Student: The target is an SCP domain-containing protein from Bacteroidota: MIRFLMFFLFLSQTLFSQQSQYYQLSAEAFSKLPQIKMPINPVAPDYELLDAAIFHQTNLMRKKYGLPAFKLGEGLYRAARNHSEAMINRDFYDHQNPYNRSLRNLDDRIEQFDRPYFELAENIAEIDLIDTPNDFCPERMSNGEYRYMDCRTHRPYKMMSYWTLAEEALRLWMESKPHRRNILNPEMRLIGCAVQICKRPYSTEEGPFARLTQDFASEPLPE

The starting minibinder has 64 residues: MRRRLLPNILRRDADNNIRVLSIPVEQAGPDAPRMDGWRLVRVYEEISPDTGERYVVYVYVKEE

This is the structural model for those sequences.
């Protein structure tokens, strides 16, 4: 009986402790990890690494502007993951989820996974995963899937790395005043970031893509 | 493809009896967003002093 209880407690503690390892690193230390430079495998992505890359890139941007780093909001992260997953699984791209009433608005998702806050905000993005700033030329292979080529040289493009996708996300948001306002808001304390990659990454001429969510919160409401 | 939507902003009072939702005018639909358990009491437009963007502002009170 005692050995059985110890076994369950051990498993529970191990699961919770492993979830936060990337978030224990400073953004500088995270930026030096060799795995963030690896190309994303869109069939089997490392979502924990990818989500943490968005988080740390966001905090590098805050540091660049002299702001304190956001802390991870675990419930904000779960809400952001829920929304990114819904946008991919139900194929919509909006701040509102039209398919689940209890998760429709940002505050509904935060109430489901966290607590009420004085201010909430959300940034979303949709980004293709082909590692090029230019147009690419799709080529249909004999198995019905596509590969994506430089139109001039006919060389195949690689996928973005985990770090490159995070950099691109921050670039897109920072060049937009309302999105930049959320990232640089001195009243925001907490953030959760999540990425979901398309279901069939090589099935279209347009190529593999991801939908991304940042959820921001200020101080919580008093009890 | 590289795209983003303008962000919505949500604010609450300390007692959690009032919600204020701001939606960019370009993204506002014909109807106010549904907020189950909340009653719409005011709708107006304003310009964000921080960004210059135009918003439709919806004010809700908690239903009894």

Where do they meet?

Tutor: The binder's first strand runs along the target's strand around Glu119 to Glu126. Beside it, the target presents Tyr93 and His95, acidic Asp107 and Glu111, basic Arg101 and Arg104, and a helix bearing Lys177, Pro178, His179 and Arg181. Every structure and effect on binding here is computed, with nothing measured in a laboratory.

Student: Does phenylalanine in place of the binder's Met1 weaken or strengthen binding?

Tutor: Neither; predicted binding is steady. In the terminal loop, Met1 rests against the target's Glu126 and Phe209 and hydrogen-bonds through its backbone to Asp128. Phenylalanine only grazes Asp128, suggesting those contacts matter little. The starting design remains the parent, our best so far.

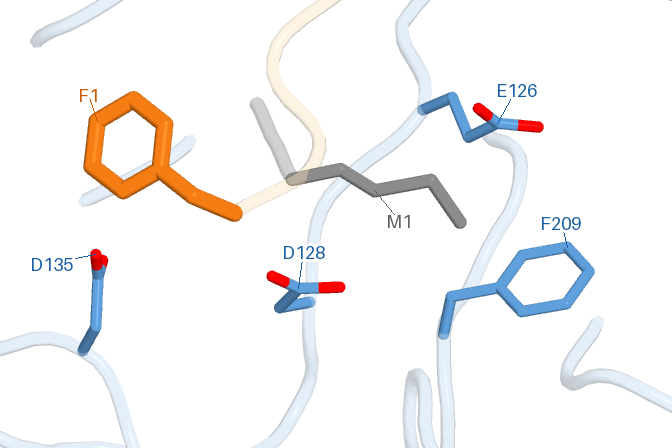
Phenylalanine (orange) in place of Met1 (gray), with target Glu126, Asp128 and Phe209 (blue). Here and below, any dashes link polar atoms that lie close in one sampled model; the text goes by what most predictions agree on, which may be fewer bonds.

Student: Is binding lower or higher with tyrosine in place of Arg19?

Tutor: Lower, by prediction. From the second strand, Arg19 forms salt bridges with the target's Asp107 and Glu111. Neutral tyrosine cannot, which may explain the drop, though the mutant has no reliable placement to inspect.

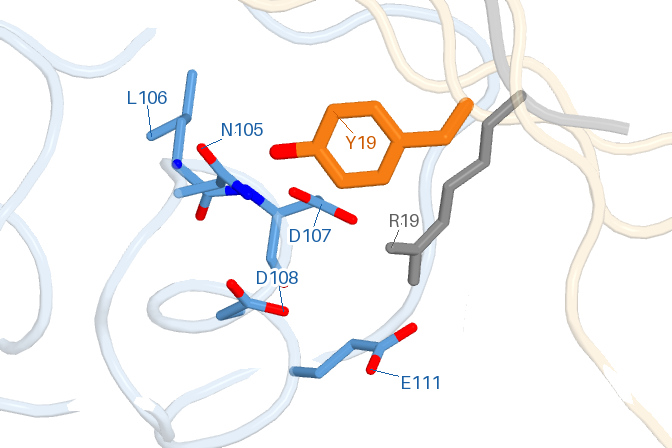
Tyrosine in place of Arg19, overlaid on the parent's pose, with target Asp107 and Glu111.

Student: Is it correct that the mutant with leucine in place of Asp36 outperforms the parent?

Tutor: No, it is predicted to underperform. This loop aspartate pairs with the target's Arg101 and Arg104, and leucine offers them no charge. That is a plausible cause, but the mutant's own contacts are uncertain.

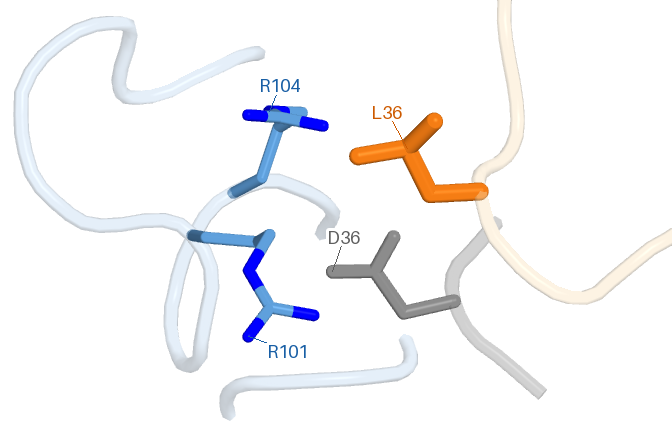
Leucine in place of Asp36, with target Arg101 and Arg104.

Student: Tell me plainly whether arginine in place of Glu53 helps or harms.

Tutor: It harms predicted binding. Glu53, on the fourth strand, lies against the target's Pro178. The target's nearby Lys177 and Arg181 might repel arginine, although the modelled complex is too uncertain to show it.

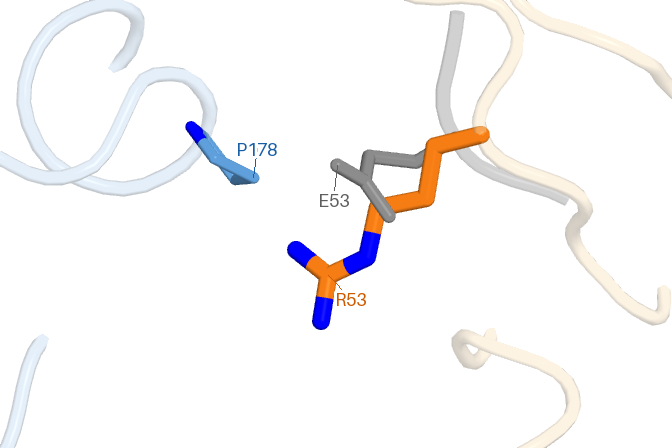
Arginine in place of Glu53, overlaid on the parent's pose, with target Pro178.

Student: Would aspartate in place of Thr51 leave binding unaffected?

Tutor: No, predicted binding rises greatly. Both residues sit in a loop against the target's Lys177 and Arg181, whose positive charges probably suit aspartate better. The binder's Ser48 also gains a hydrogen bond to Arg181, and its Glu53 a salt bridge to Lys177, while its N-terminus loses some contacts. This mutant becomes the parent.

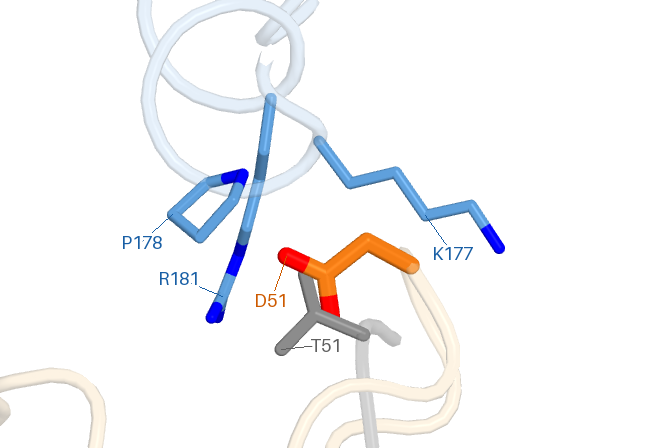
Aspartate in place of Thr51, with target Lys177, Pro178 and Arg181.

Student: Does isoleucine in place of Asp50 weaken or strengthen binding?

Tutor: It weakens modelled binding. Isoleucine still touches the target's Arg181 from this loop but forfeits the salt bridge, a likely cost. The binder's Asn8 also loses its backbone hydrogen bond to the target's Asn182.

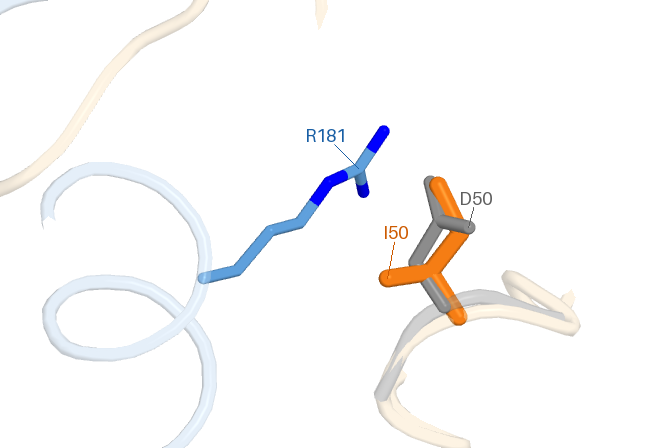
Isoleucine in place of Asp50, with target Arg181.

Student: Is binding lower or higher with valine in place of Asn8?

Tutor: It is expected to be lower. Valine preserves the first strand's contact with target His95 and its backbone pairing with Glu122. However, asparagine's side-chain hydrogen bond to the Glu122 backbone disappears, as does a backbone bond to Asn182. Contacts regained at the binder's N-terminus apparently cannot compensate.

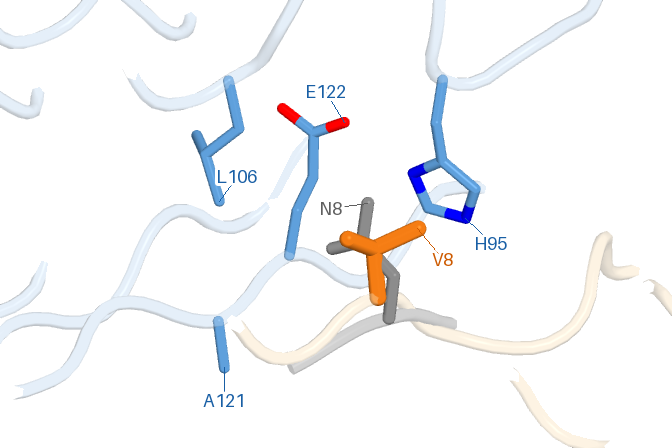
Valine in place of Asn8, with target His95 and Glu122.

Student: Is it correct that tyrosine in place of both Asn8 and Asp51 outperforms the parent?

Tutor: No, it is predicted to underperform badly. Tyr8 reaches the target's Leu106 but loses the same hydrogen bonds as valine. Tyr51 touches the target's Arg181 but gives up its contact with Lys177 and carries no charge. Either substitution could be responsible.

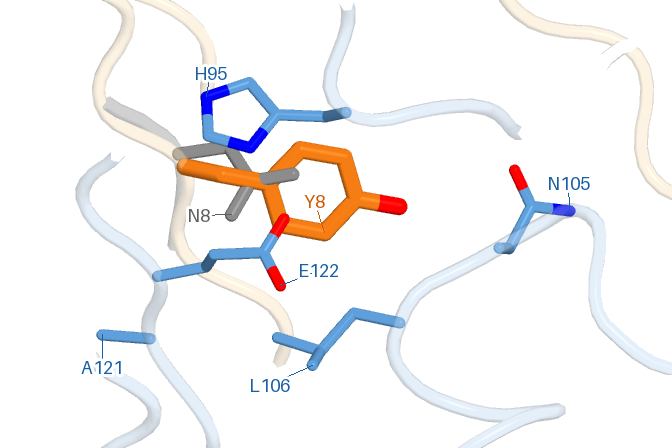
Tyrosine in place of Asn8, with target His95, Leu106 and Glu122.

Student: Tell me plainly whether asparagine in place of Asp51 helps or harms.

Tutor: It harms predicted binding severely. Asparagine is about aspartate's size but neutral, and it only brushes the target's Lys177, Pro178 and Arg181. Together with the threonine result, this suggests that negative charge is what counts here.

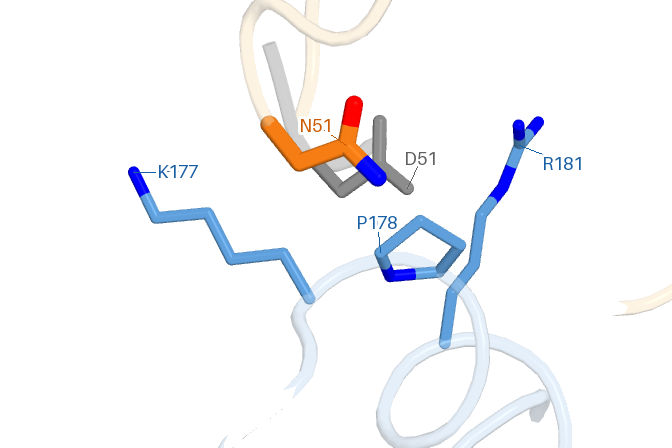
Asparagine in place of Asp51, with target Lys177, Pro178 and Arg181.

Student: Would valine in place of Leu6 leave binding unaffected?

Tutor: No, computed binding drops sharply. In this parent's first strand, Leu6 nestles against the target's Tyr93, His95 and Ile124, with backbone hydrogen bonds to His95, Ile124 and His179. Valine keeps only the His95 bond. It is probably too short to fill the space and hold the strand seated.

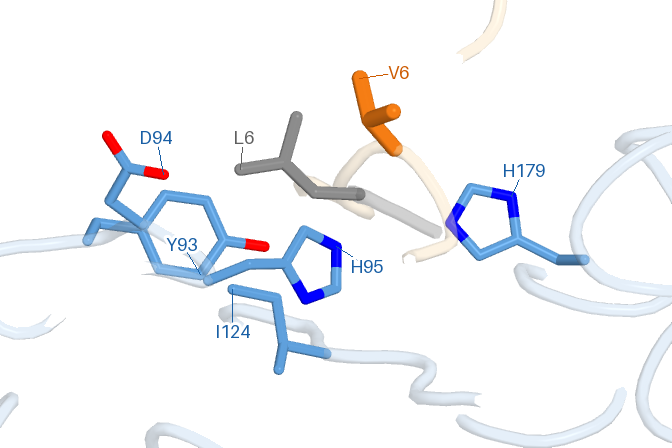
Valine in place of Leu6, with target Tyr93, His95, Ile124 and His179.

Student: Does lysine in place of Leu10, with glycine in place of Arg11, weaken or strengthen binding?

Tutor: It greatly weakens predicted binding. Leu10 contacts the target's Asp107 and Leu120, pairing backbones with the latter, while Arg11 forms a salt bridge with target Glu119. Lysine could spoil the packing and flexible glycine could loosen the strand, but their effects are inseparable and the mutant's position is unclear.

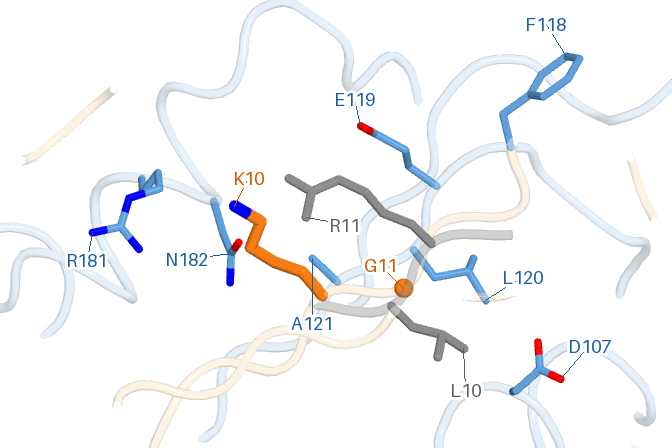
Lysine and glycine in place of Leu10 and Arg11, with target Asp107, Glu119 and Leu120.

Student: Is binding lower or higher with histidine in place of Asn8 and lysine in place of Ile9?

Tutor: Far lower, by prediction. His8 keeps its backbone bonds but lacks the side-chain bond to target Glu122. Ile9 lies against the target's Glu119 and Arg181, whereas lysine brings a like charge near that arginine, which also loses contact with the binder's Asp51. Both substitutions may contribute.

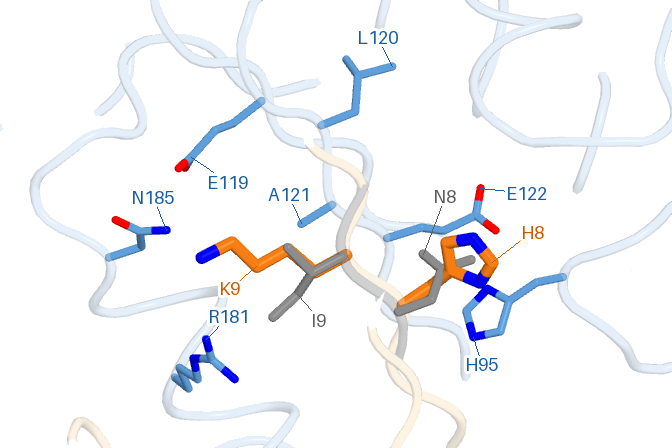
Histidine and lysine in place of Asn8 and Ile9, with target His95, Glu119, Glu122 and Arg181.

Student: Is it correct that histidine in place of Ile9, with glutamine in place of Asp50, outperforms the parent?

Tutor: Yes, it is predicted to, and both substitutions carry forward. His9 adds a hydrogen bond to the target's Glu119, which loses its salt bridge with the binder's Arg11. Gln50 touches the target's Arg181 without a salt bridge, and the binder's Asp51 leaves that arginine. The new bond may offset these losses, but the contacts don't fully explain the gain, and neither substitution earns the credit alone.

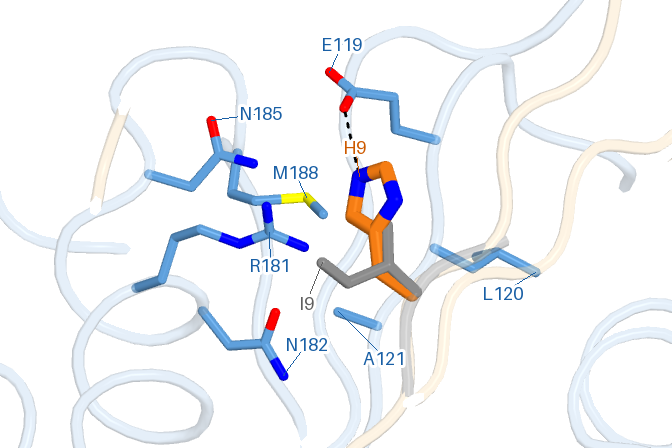
Histidine in place of Ile9, with target Glu119 and Arg181.

Student: Tell me plainly whether tryptophan in place of Arg12 helps or harms.

Tutor: It harms modelled binding greatly. Arg12, on the first strand, forms a salt bridge with the target's Glu111 and touches Pro116. Tryptophan instead lies against Asp107 and Leu120, and the binder's Leu10 loses both those contacts. The bulky ring seems to displace a neighbor as well as removing a charge pair.

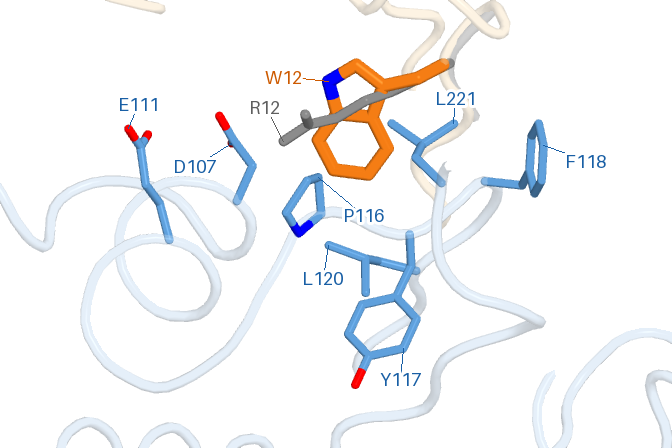
Tryptophan in place of Arg12, with target Asp107, Glu111, Pro116 and Leu120.

Student: Would methionine in place of Pro7 leave binding unaffected?

Tutor: No, predicted binding rises. Methionine keeps this strand position's contacts with the target's His95, Pro178 and His179, reaches Asn123, and adds a backbone hydrogen bond to His179, although the binder's Leu6 loses its bond to His95. A longer side chain and a backbone freed from proline's ring may both help. The substitution is kept.

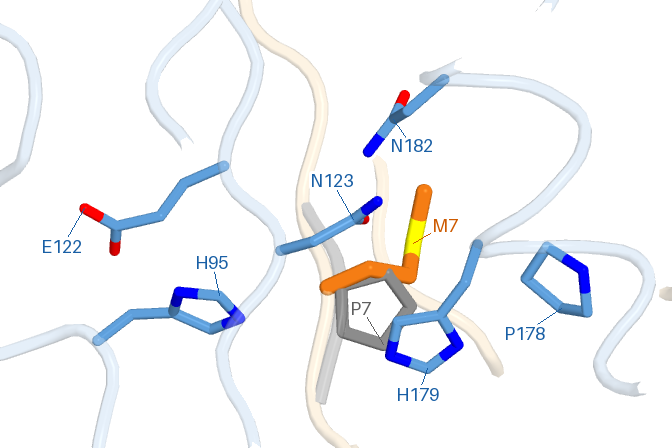
Methionine in place of Pro7, with target His95, Asn123, Pro178 and His179.

Student: Which design ranks best overall?

Tutor: The one carrying Met7, His9, Gln50 and Asp51, predicted to bind far better than the start: MRRRLLMNHLRRDADNNIRVLSIPVEQAGPDAPRMDGWRLVRVYEEISPQDGERYVVYVYVKEE

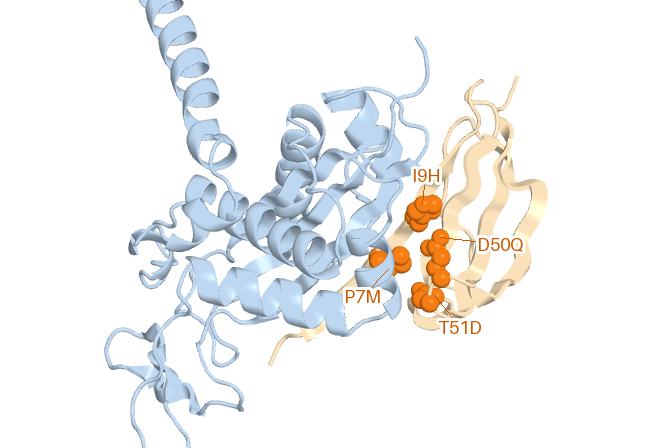
The final complex, with the target pale blue, the binder pale orange and side chains that differ from the start as orange spheres.

Student: So what does this target want from a binder?

Tutor: The predictions favor a first strand paired with the target's strand, with methionine at 7, a full-length leucine at 6 and hydrogen-bonding asparagine at 8. Leu10 looks worth keeping and His9 does well with Gln50, though that evidence comes from paired substitutions.

Around the strand, they favor complementary charges: the binder's Arg12 and Arg19 at the target's Asp107 and Glu111 patch, Asp36 facing target Arg101 and Arg104, and Asp51 and Glu53 toward the target's basic helix, even though Asp51 ends up without a direct contact. They disfavor removing or reversing those charges, shortening Leu6, or crowding Leu10 with a large ring at position 12.